# An antibody Fv against a bacterial ester cyclase

The target is a bacterial ester cyclase. The site consists mainly of two loops, one rich in proline, and a largely hydrophobic stretch of helix.

Target sequence: MATIQTSALTVAQKQSLETFYRAFSDKNPNLLDEAVTSDWQDIPLAPGQAPGPEGMKPLMPMFFTAFPDLQIIIDEVIAQPNRAGVRARIVATHQGEIFGLQPTGKPVSIALHEFHHFDRDRISHTWHLEDWFGMLHQIGAWSPAALPS

Starting Fv: VH: EVQLVESGGGLVQPGGSLRLSCAASGFTMYNITMNWVRQAPGKGLEWVGEIKSPGDGGTTHYAESVKGRFTISRDDSKNSLYLQMNSLKTEDTAVYYCARANNFYYYGVRFPFQNNPWGQGTTVTVSS VL: DIVMTQTPLSLSVTPGQPASISCKSSQSLVDDEGYTLLNWVLQKPGQSPQRLIYEVSNRDSGVPDRFSGSGSGTDFTLKISRVEAEDVGVYYCMQSLTYLTFGQGTKLEIK

Backbone model:
């Protein structure tokens, strides 16, 4: 599946979008400072997450501990001026504790759907959805239609 | 591997002060309620206090026996928990353990820890 | 304050025989989501405490299946189907509904 070209975004906006996902793939939270505005809104916020890149940076090690080989694979981008929709996947191996679960060693592919707004060159808003339910199923921590006992 | 390592214990006179540290590894302490628990020589386990996650307001709560004398703090950027003990008494003599809560919440969903290890403890002796 | 009461406080068991420890709480340990927040902790001689069981009956990873927990509301039981020499130590029930409160402990010895 090919990544759709985003001629509606500026070169700087495309660079910010790529840098945003590299912060996760490269395990380098400080790249967020280059990709998002200082008042960036990550929507929804996790409990206790402050706004801006300073709010996200403390959370990222949780994912890096659990998924030290994680990569964000962008499958599709659809854009309008100052706006982008991204269809991606978090691809990793479950090698550390996450959500209270001991590492299983199993591969995961977690759907990641995001919408971004830009303020000038940088991302100002991100609406995000991760398929954690699918991840739980993939590692064997959940199964559908459990019979009543 | 999830680990908790306590340090900073020692011998101190009554009325003295001591600061204990707990270094967490193998998990991110952010957004998890943390506890101090102690055990006097030959005695059972006694809860000392808690500090809630930032998402729950970061508030602290203490056992009556230590209230006003002990202060719990956290530095999530260093993955560390602290216990400041002031006005120490001989009855504060114990091994001190840090422990994380049994669950954490992520976007309103509850996740119990399948394994929740304790640290090795650090010994505080208060004697004249 | 929730008071946790264990019986017996001491238990001497022949290897291979079962053991049973009772724990009672002064009030219900059921939270507003319906989970019962009763835990069992073992402290082996010279070691730190280790959690064996959480939410009444769930074994921690690596805990042998000869350990089982049961109960509801305010009455709980830990059973060891066949006691082994490595099982010696002090067993505590612990509530985690409102802060943490421990029972007095049950010392398990081998006859």
């Amino acid at each position: 599946m090919a990544t759709i070209q985003t001629s509606a975004l500026t070169v700087a906006q495309k660079q910010s979008l790529e840098t945003f996902y590299r912060a996760f793939s490269d395990k380098n939270p400080n790249l967020l400072d280059e990709a998002v505005t200082s008042d960036w809104q990550d929507i929804p916020l996790a409990p206790g997450q402050a706004p801006g890149p300073e709010g996200m940076k403390p959370l990222m090690p949780m994912f890096f501990t659990a998924f030290p080989d994680l990569q964000i694979i962008i499958d599709e981008v659809i854009a309008q001026p100052n706006r982008a929709g991204v269809r991606a996947r978090i691809v990793a191996t479950h090698q550390g504790e996450i959500f209270g679960l001991q590492p299983t060693g199993k591969p995961v592919s977690i759907a990641l759907h995001e919408f971004h707004h830009f303020d000038r060159d940088r991302i100002s808003h991100t609406w995000h959805l991760e398929d954690w339910f699918g991840m739980l199923h993939q590692i064997g921590a959940w199964s559908p239609a459990a019979l009543p006992s | 591997e999830v680990q908790l390592v306590e340090s900073g214990g020692g011998l101190v006179q009554p009325g003295g002060s001591l600061r204990l540290s707990c270094a967490a590894s193998g998990f991110t302490m952010y957004n998890i309620t943390m506890n101090w628990v102690r055990q006097a020589p030959g005695k059972g386990l006694e809860w000392v206090g808690e500090i809630k996650s930032p998402g729950d307001g970061g508030t602290t709560h203490y056992a009556e026996s230590v209230k006003g004398r002990f202060t719990i703090s956290r530095d999530d950027s260093k993955n560390s928990l602290y216990l400041q003990m002031n006005s120490l008494k001989t009855e504060d003599t114990a091994v001190y353990y840090c422990a994380r809560a049994n669950n954490f919440y992520y976007y309103g969903v509850r996740f119990p820890f399948q394994n929740n290890p304790w640290g090795q403890g650090t010994t505080v002796t208060v004697s004249s | 304050d929730i008071v946790m009461t264990q019986t017996p406080l001491s238990l001497s068991v022949t290897p291979g025989q079962p053991a049973s420890i009772s724990c009672k709480s002064s009030q219900s340990l059921v939270d507003d989501e319906g989970y019962t927040l009763l835990n069992w902790v073992l402290q082996k001689p010279g070691q730190s405490p280790q959690r064996l069981i959480y939410e009444v009956s769930n074994r921690d990873s690596g805990v042998p299946d000869r350990f089982s927990g049961s109960g509801s509301g305010t009455d709980f039981t830990l059973k060891i189907s066949r006691v082994e020499a490595e099982d010696v130590g002090v067993y505590y029930c612990m509530q985690s509904l409102t802060y943490l409160t421990f029972g007095q402990g049950t010392k398990l010895e081998i006859k």

Residues are numbered sequentially along each chain, with antibody positions marked VH or VL. All structures and binding effects described here are computed estimates, and none has been tested experimentally.

In the starting design, which is the first lead, CDR-H1 meets the target's helix and the edge of its Pro44–Gln49 loop. CDR-H3 reaches both, as well as the target's Glu97–Gln102 loop. Each mutant is made from the current lead and compared with it.

## The helix and the Phe99 loop

With VH Thr28Val, the modelled interface deteriorates. The threonine rests on target Met62 and hydrogen-bonds to its backbone. Valine is similar in size but lacks the hydroxyl, so the missing bond may be the cost, although the mutant cannot be placed reliably enough to check.

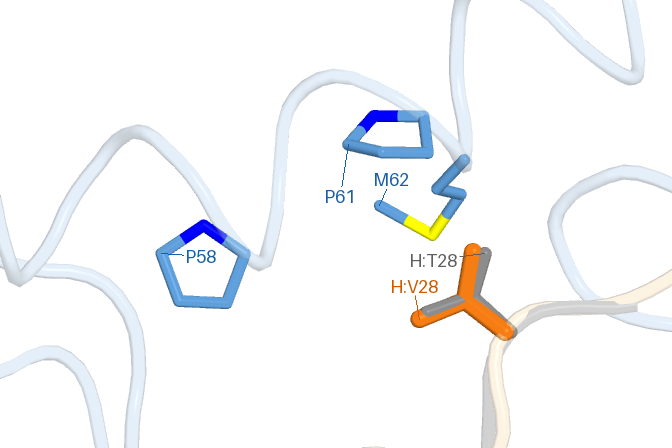
VH Thr28Val beside target Pro58, Pro61 and Met62, with the old side chain gray, the new one orange and target residues blue. These views use one predicted model apiece and draw its polar contacts as dashes; a bond that most other predictions lack is treated as absent in the text.

VH Asn31Phe/Gln114Phe makes the modelled interface deteriorate. In the lead, VH Asn31 only grazes target Pro47, while VH Gln114 lies against target Leu101 and hydrogen-bonds to the backbone of Gly100 and Gln102. The mutant's placement is uncertain, and this pairing cannot show which substitution is responsible.

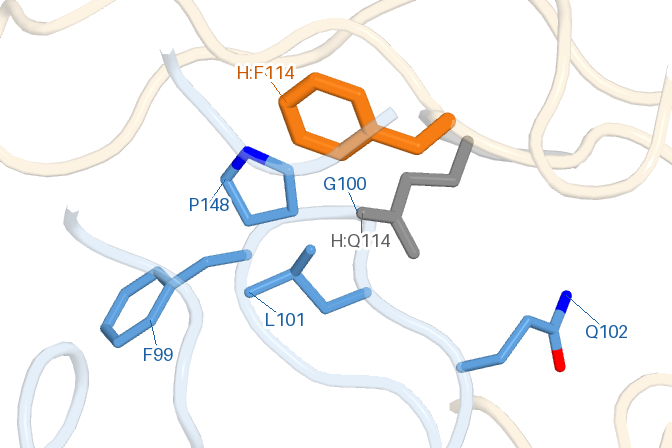
VH Gln114Phe beside target Gly100, Leu101 and Gln102.

For VH Phe111Leu/Phe113Asn, the modelled interface also deteriorates. VH Phe111 normally meets target Phe99, and VH Phe113 covers target Glu97 and Gly100. No dependable arrangement emerges without the two rings, whose broad faces may cover this loop better than smaller side chains can.

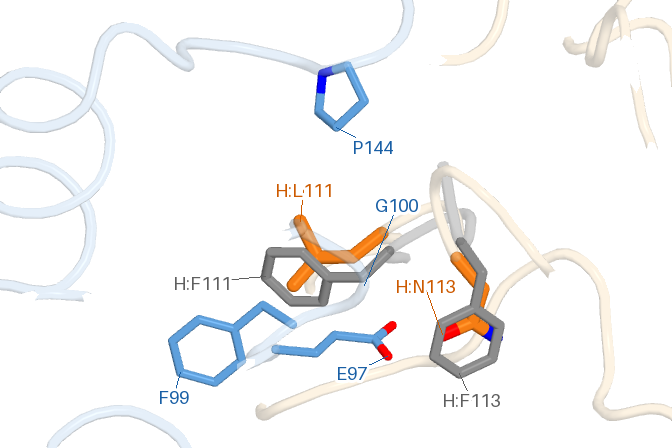
VH Phe111Leu/Phe113Asn with target Glu97, Phe99 and Gly100.

## The proline-rich loop and its neighbours

VH Tyr30Phe/VL Asp60Ser improves the modelled interface, and both substitutions enter the current lead. VH Tyr30 hydrogen-bonds to the backbone of target Gly48 and contacts Pro58 and Leu59. Phenylalanine gives up the bond but lies against all three, suggesting that the ring matters more than the hydroxyl. VL position 60 makes no consistent target contact before or after, though its contribution cannot be separated out.

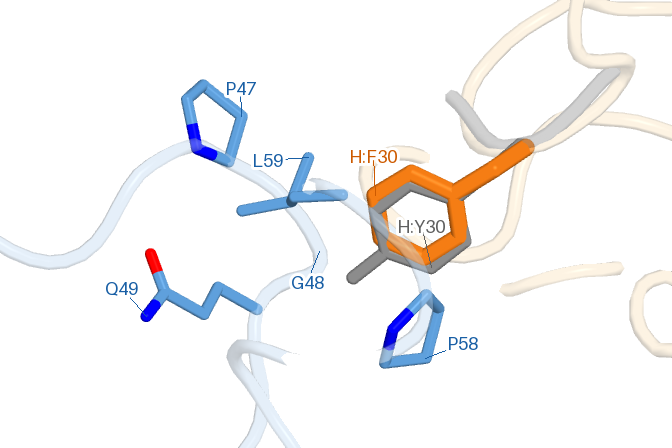
VH Tyr30Phe among target Gly48, Pro58 and Leu59.

Under VH Phe30Asn/Phe111Trp, the modelled interface deteriorates sharply, and the new contacts cannot be read with confidence. Small, polar asparagine probably covers target Gly48, Pro58 and Leu59 poorly, while tryptophan may be too bulky beside target Phe99.

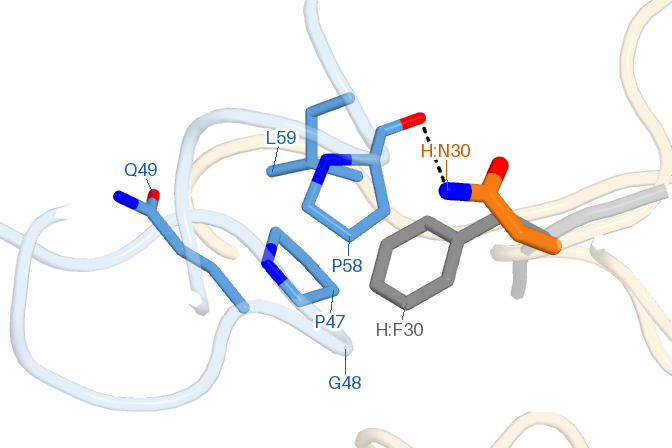
VH Phe30Asn near target Gly48, Pro58 and Leu59.

The next mutant is VH Phe104Ile/Tyr107Val, and its modelled interface deteriorates. In the lead, VH Phe104 touches target Phe99, while VH Tyr107 runs along target Pro44 to Pro47, hydrogen-bonding to the backbone of Pro44 and Ala46. The mutant's geometry is unresolved, but both replacements are shorter, and valine has no hydroxyl to offer that backbone.

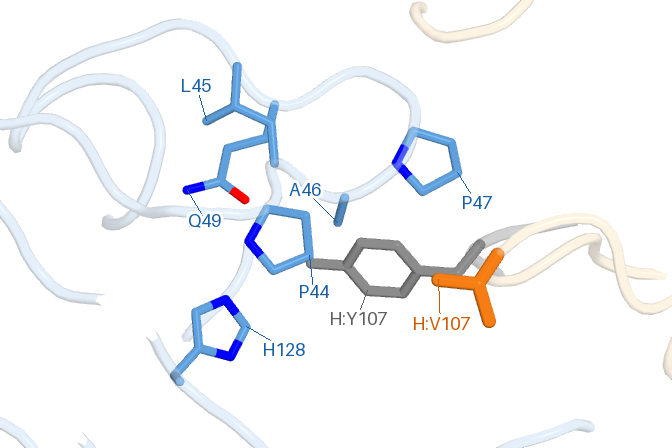
VH Tyr107Val alongside target Pro44, Leu45, Ala46 and Pro47.

VH Tyr107Arg/Phe111Glu causes a large deterioration in the modelled interface. Charged groups replace the rings that meet the target's Pro44 loop and Phe99, and no reliable placement results. Burying charges against such nonpolar surfaces is a plausible penalty.

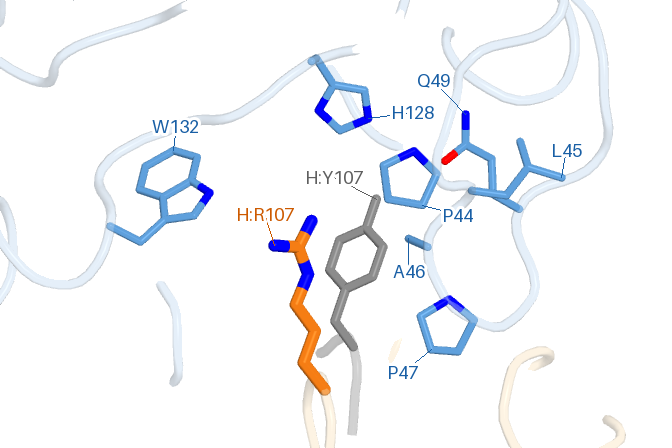
VH Tyr107Arg with target Pro44, Leu45, Ala46, His128 and Trp132.

## Around target Met62

With VH Thr28Asp/Gly55Asn, the modelled interface deteriorates greatly. In the lead, VH Thr28 contacts target Met62, and VH Gly55 in CDR-H2 just brushes target Pro47 and Gly48. A carboxylate beside methionine or the loss of glycine's flexibility could be at fault, but the mutant's model is too uncertain to decide.

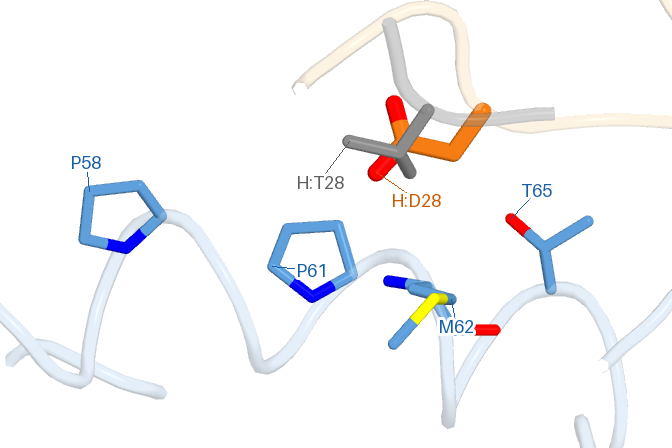
VH Thr28Asp near target Pro61, Met62 and Thr65.

VH Asn31Phe on its own improves the modelled interface greatly and joins the current lead. The asparagine, which by now hydrogen-bonds to the backbone of target Pro47, gives way to a ring touching target Ala46, Leu59 and Met62. Bridging loop and helix with nonpolar surface apparently outweighs the lost bond. This points to VH Gln114Phe as the likelier problem in the earlier pair, although the lead has changed since.

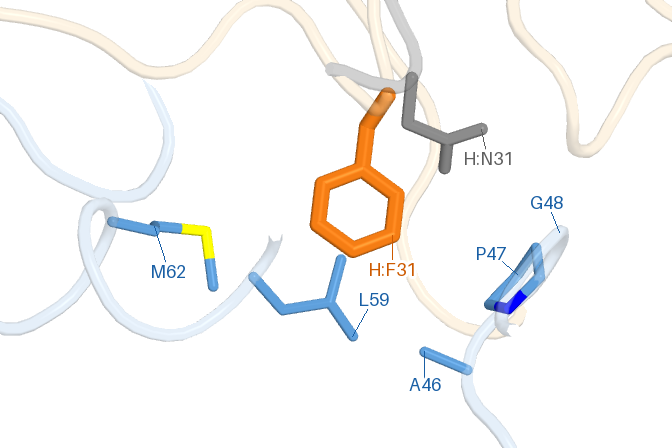
VH Asn31Phe among target Ala46, Pro47, Leu59 and Met62.

Adding VH Thr28Val/Phe104Met improves the modelled interface further, and both are carried forward. VH Val28 loses threonine's hydrogen bond to the target Met62 backbone but keeps the packing and also reaches Pro61. VH Met104 meets target Phe99, as the phenylalanine does. Since VH Thr28Val alone is unfavourable in the starting design, either valine suits the altered CDR-H1 or methionine supplies the gain.

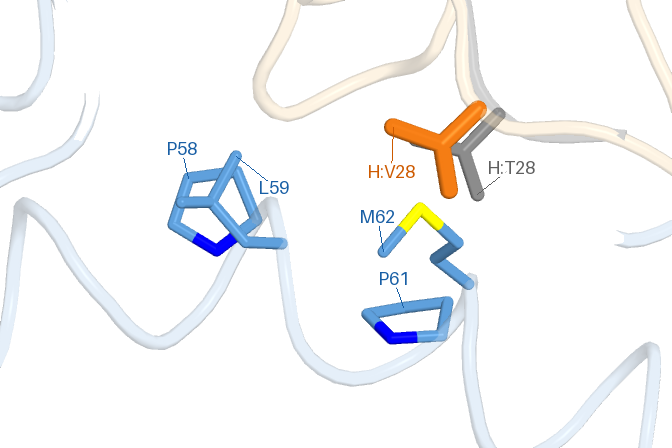
VH Thr28Val with target Pro58, Leu59, Pro61 and Met62.

## The surfaces at target Phe99 and Gly48

VH Phe111Val/Phe113Arg leaves the modelled interface much deteriorated, with no trustworthy arrangement to inspect. The rings that cover target Phe99, Glu97 and Gly100 are again removed together. Arginine could in principle pair with target Glu97, but VH Arg100 already does so in the lead.

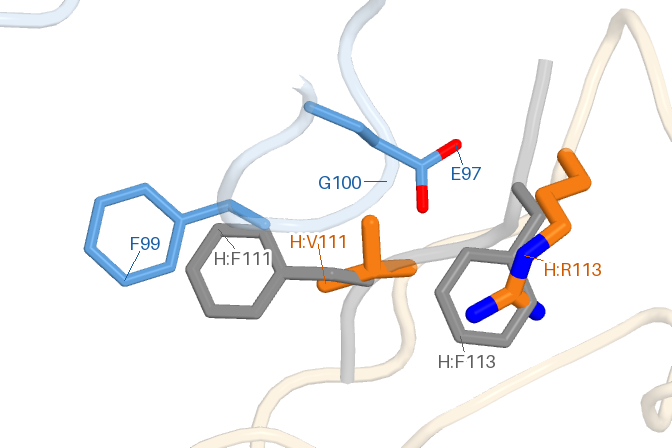
VH Phe111Val/Phe113Arg beside target Glu97, Phe99 and Gly100.

After VH Phe30Gln, the modelled interface deteriorates severely. The ring sits against target Gly48, Gln49 and Leu59, whereas glutamine only skims Gly48 and Pro58. VH Phe31 also loses target Ala46, and VH Met104 loses target Phe99, so the ring seems to help seat other parts of the antibody.

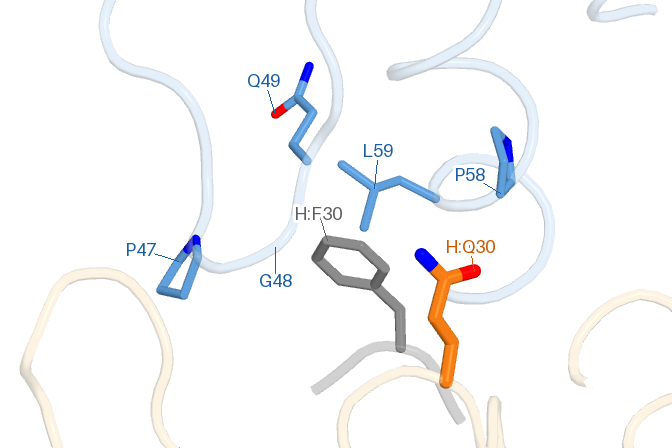
VH Phe30Gln near target Gly48, Gln49, Pro58 and Leu59.

VH Pro54Leu leaves the modelled interface essentially unchanged and is not kept. Leucine turns a glancing contact with target Gly48 into firmer packing, but VH Phe30 loses target Gln49. The two effects may cancel.

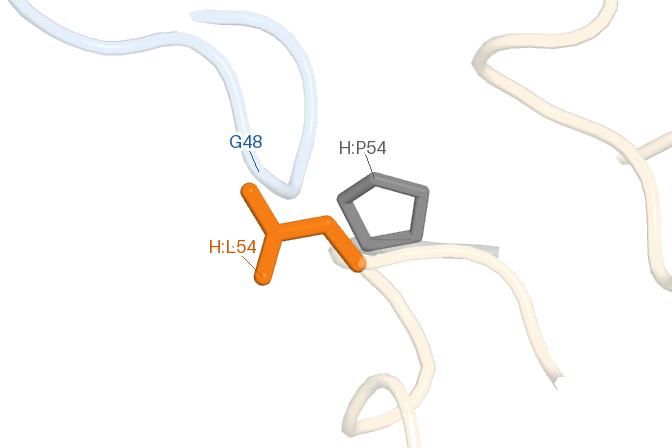
VH Pro54Leu next to target Gly48.

With VH Tyr106Lys, the modelled interface deteriorates markedly. Tyrosine spans target Met62 and Phe99, while lysine retains only Phe99. Neighbouring VH Tyr107 also loses its hydrogen bond to target Pro44 and its packing against Pro44 and Leu45, suggesting that the rigid ring braces this part of CDR-H3.

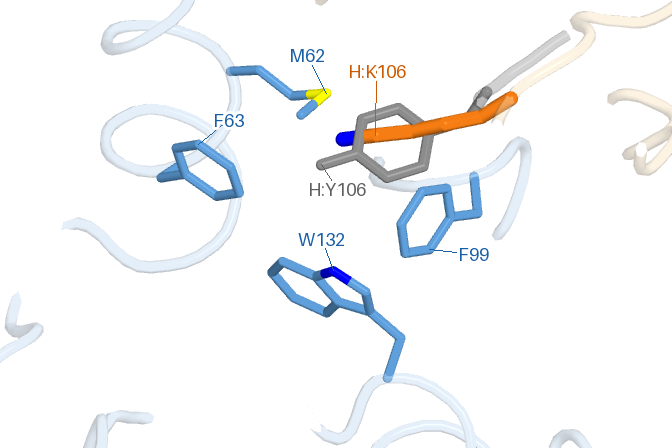
VH Tyr106Lys among target Met62, Phe63, Phe99 and Trp132.

VH Phe111Val alone makes the modelled interface deteriorate. Valine still touches target Phe99, but VH Met104 no longer does. The larger ring probably helps hold the hydrophobic cluster together.

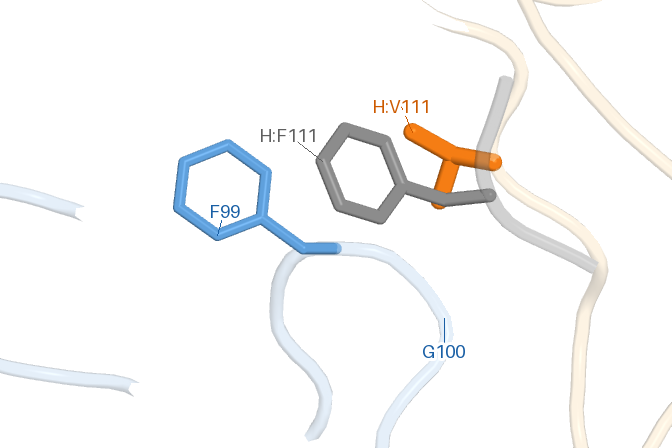
VH Phe111Val beside target Phe99 and Gly100.

## The whole interface

The best design carries VH Thr28Val/Tyr30Phe/Asn31Phe/Phe104Met and VL Asp60Ser. Its interface is confidently modelled and greatly improved over the start.

Final Fv: VH: EVQLVESGGGLVQPGGSLRLSCAASGFVMFFITMNWVRQAPGKGLEWVGEIKSPGDGGTTHYAESVKGRFTISRDDSKNSLYLQMNSLKTEDTAVYYCARANNMYYYGVRFPFQNNPWGQGTTVTVSS VL: DIVMTQTPLSLSVTPGQPASISCKSSQSLVDDEGYTLLNWVLQKPGQSPQRLIYEVSNRSSGVPDRFSGSGSGTDFTLKISRVEAEDVGVYYCMQSLTYLTFGQGTKLEIK

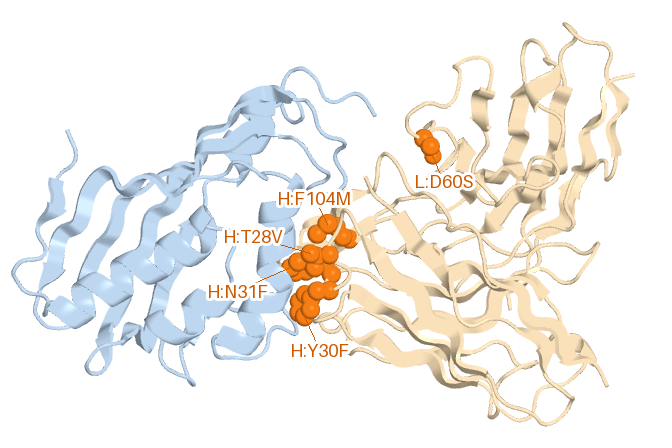
The final complex, with the target pale blue, the binder pale orange and side chains that differ from the start as orange spheres.

The predictions favour a largely hydrophobic VH surface. In CDR-H1, that means phenylalanines at VH 30 and 31, where the target's proline-rich loop meets its helix. In CDR-H3, it means VH Tyr106 across target Met62 and Phe99, and VH Phe111 against Phe99. VH Tyr107 and Phe113 also appear worth keeping, though they are changed only in pairs, and VH Val28 and Met104 are supported only together.

The favoured design retains a few polar anchors: the VH Arg100 salt bridge to target Glu97, and hydrogen bonds from VH Tyr107 and Gln114 to the target backbone. The predictions argue against shrinking the rings at VH 30, 106, 107, 111 and 113, and especially against replacing them with charged or amide side chains.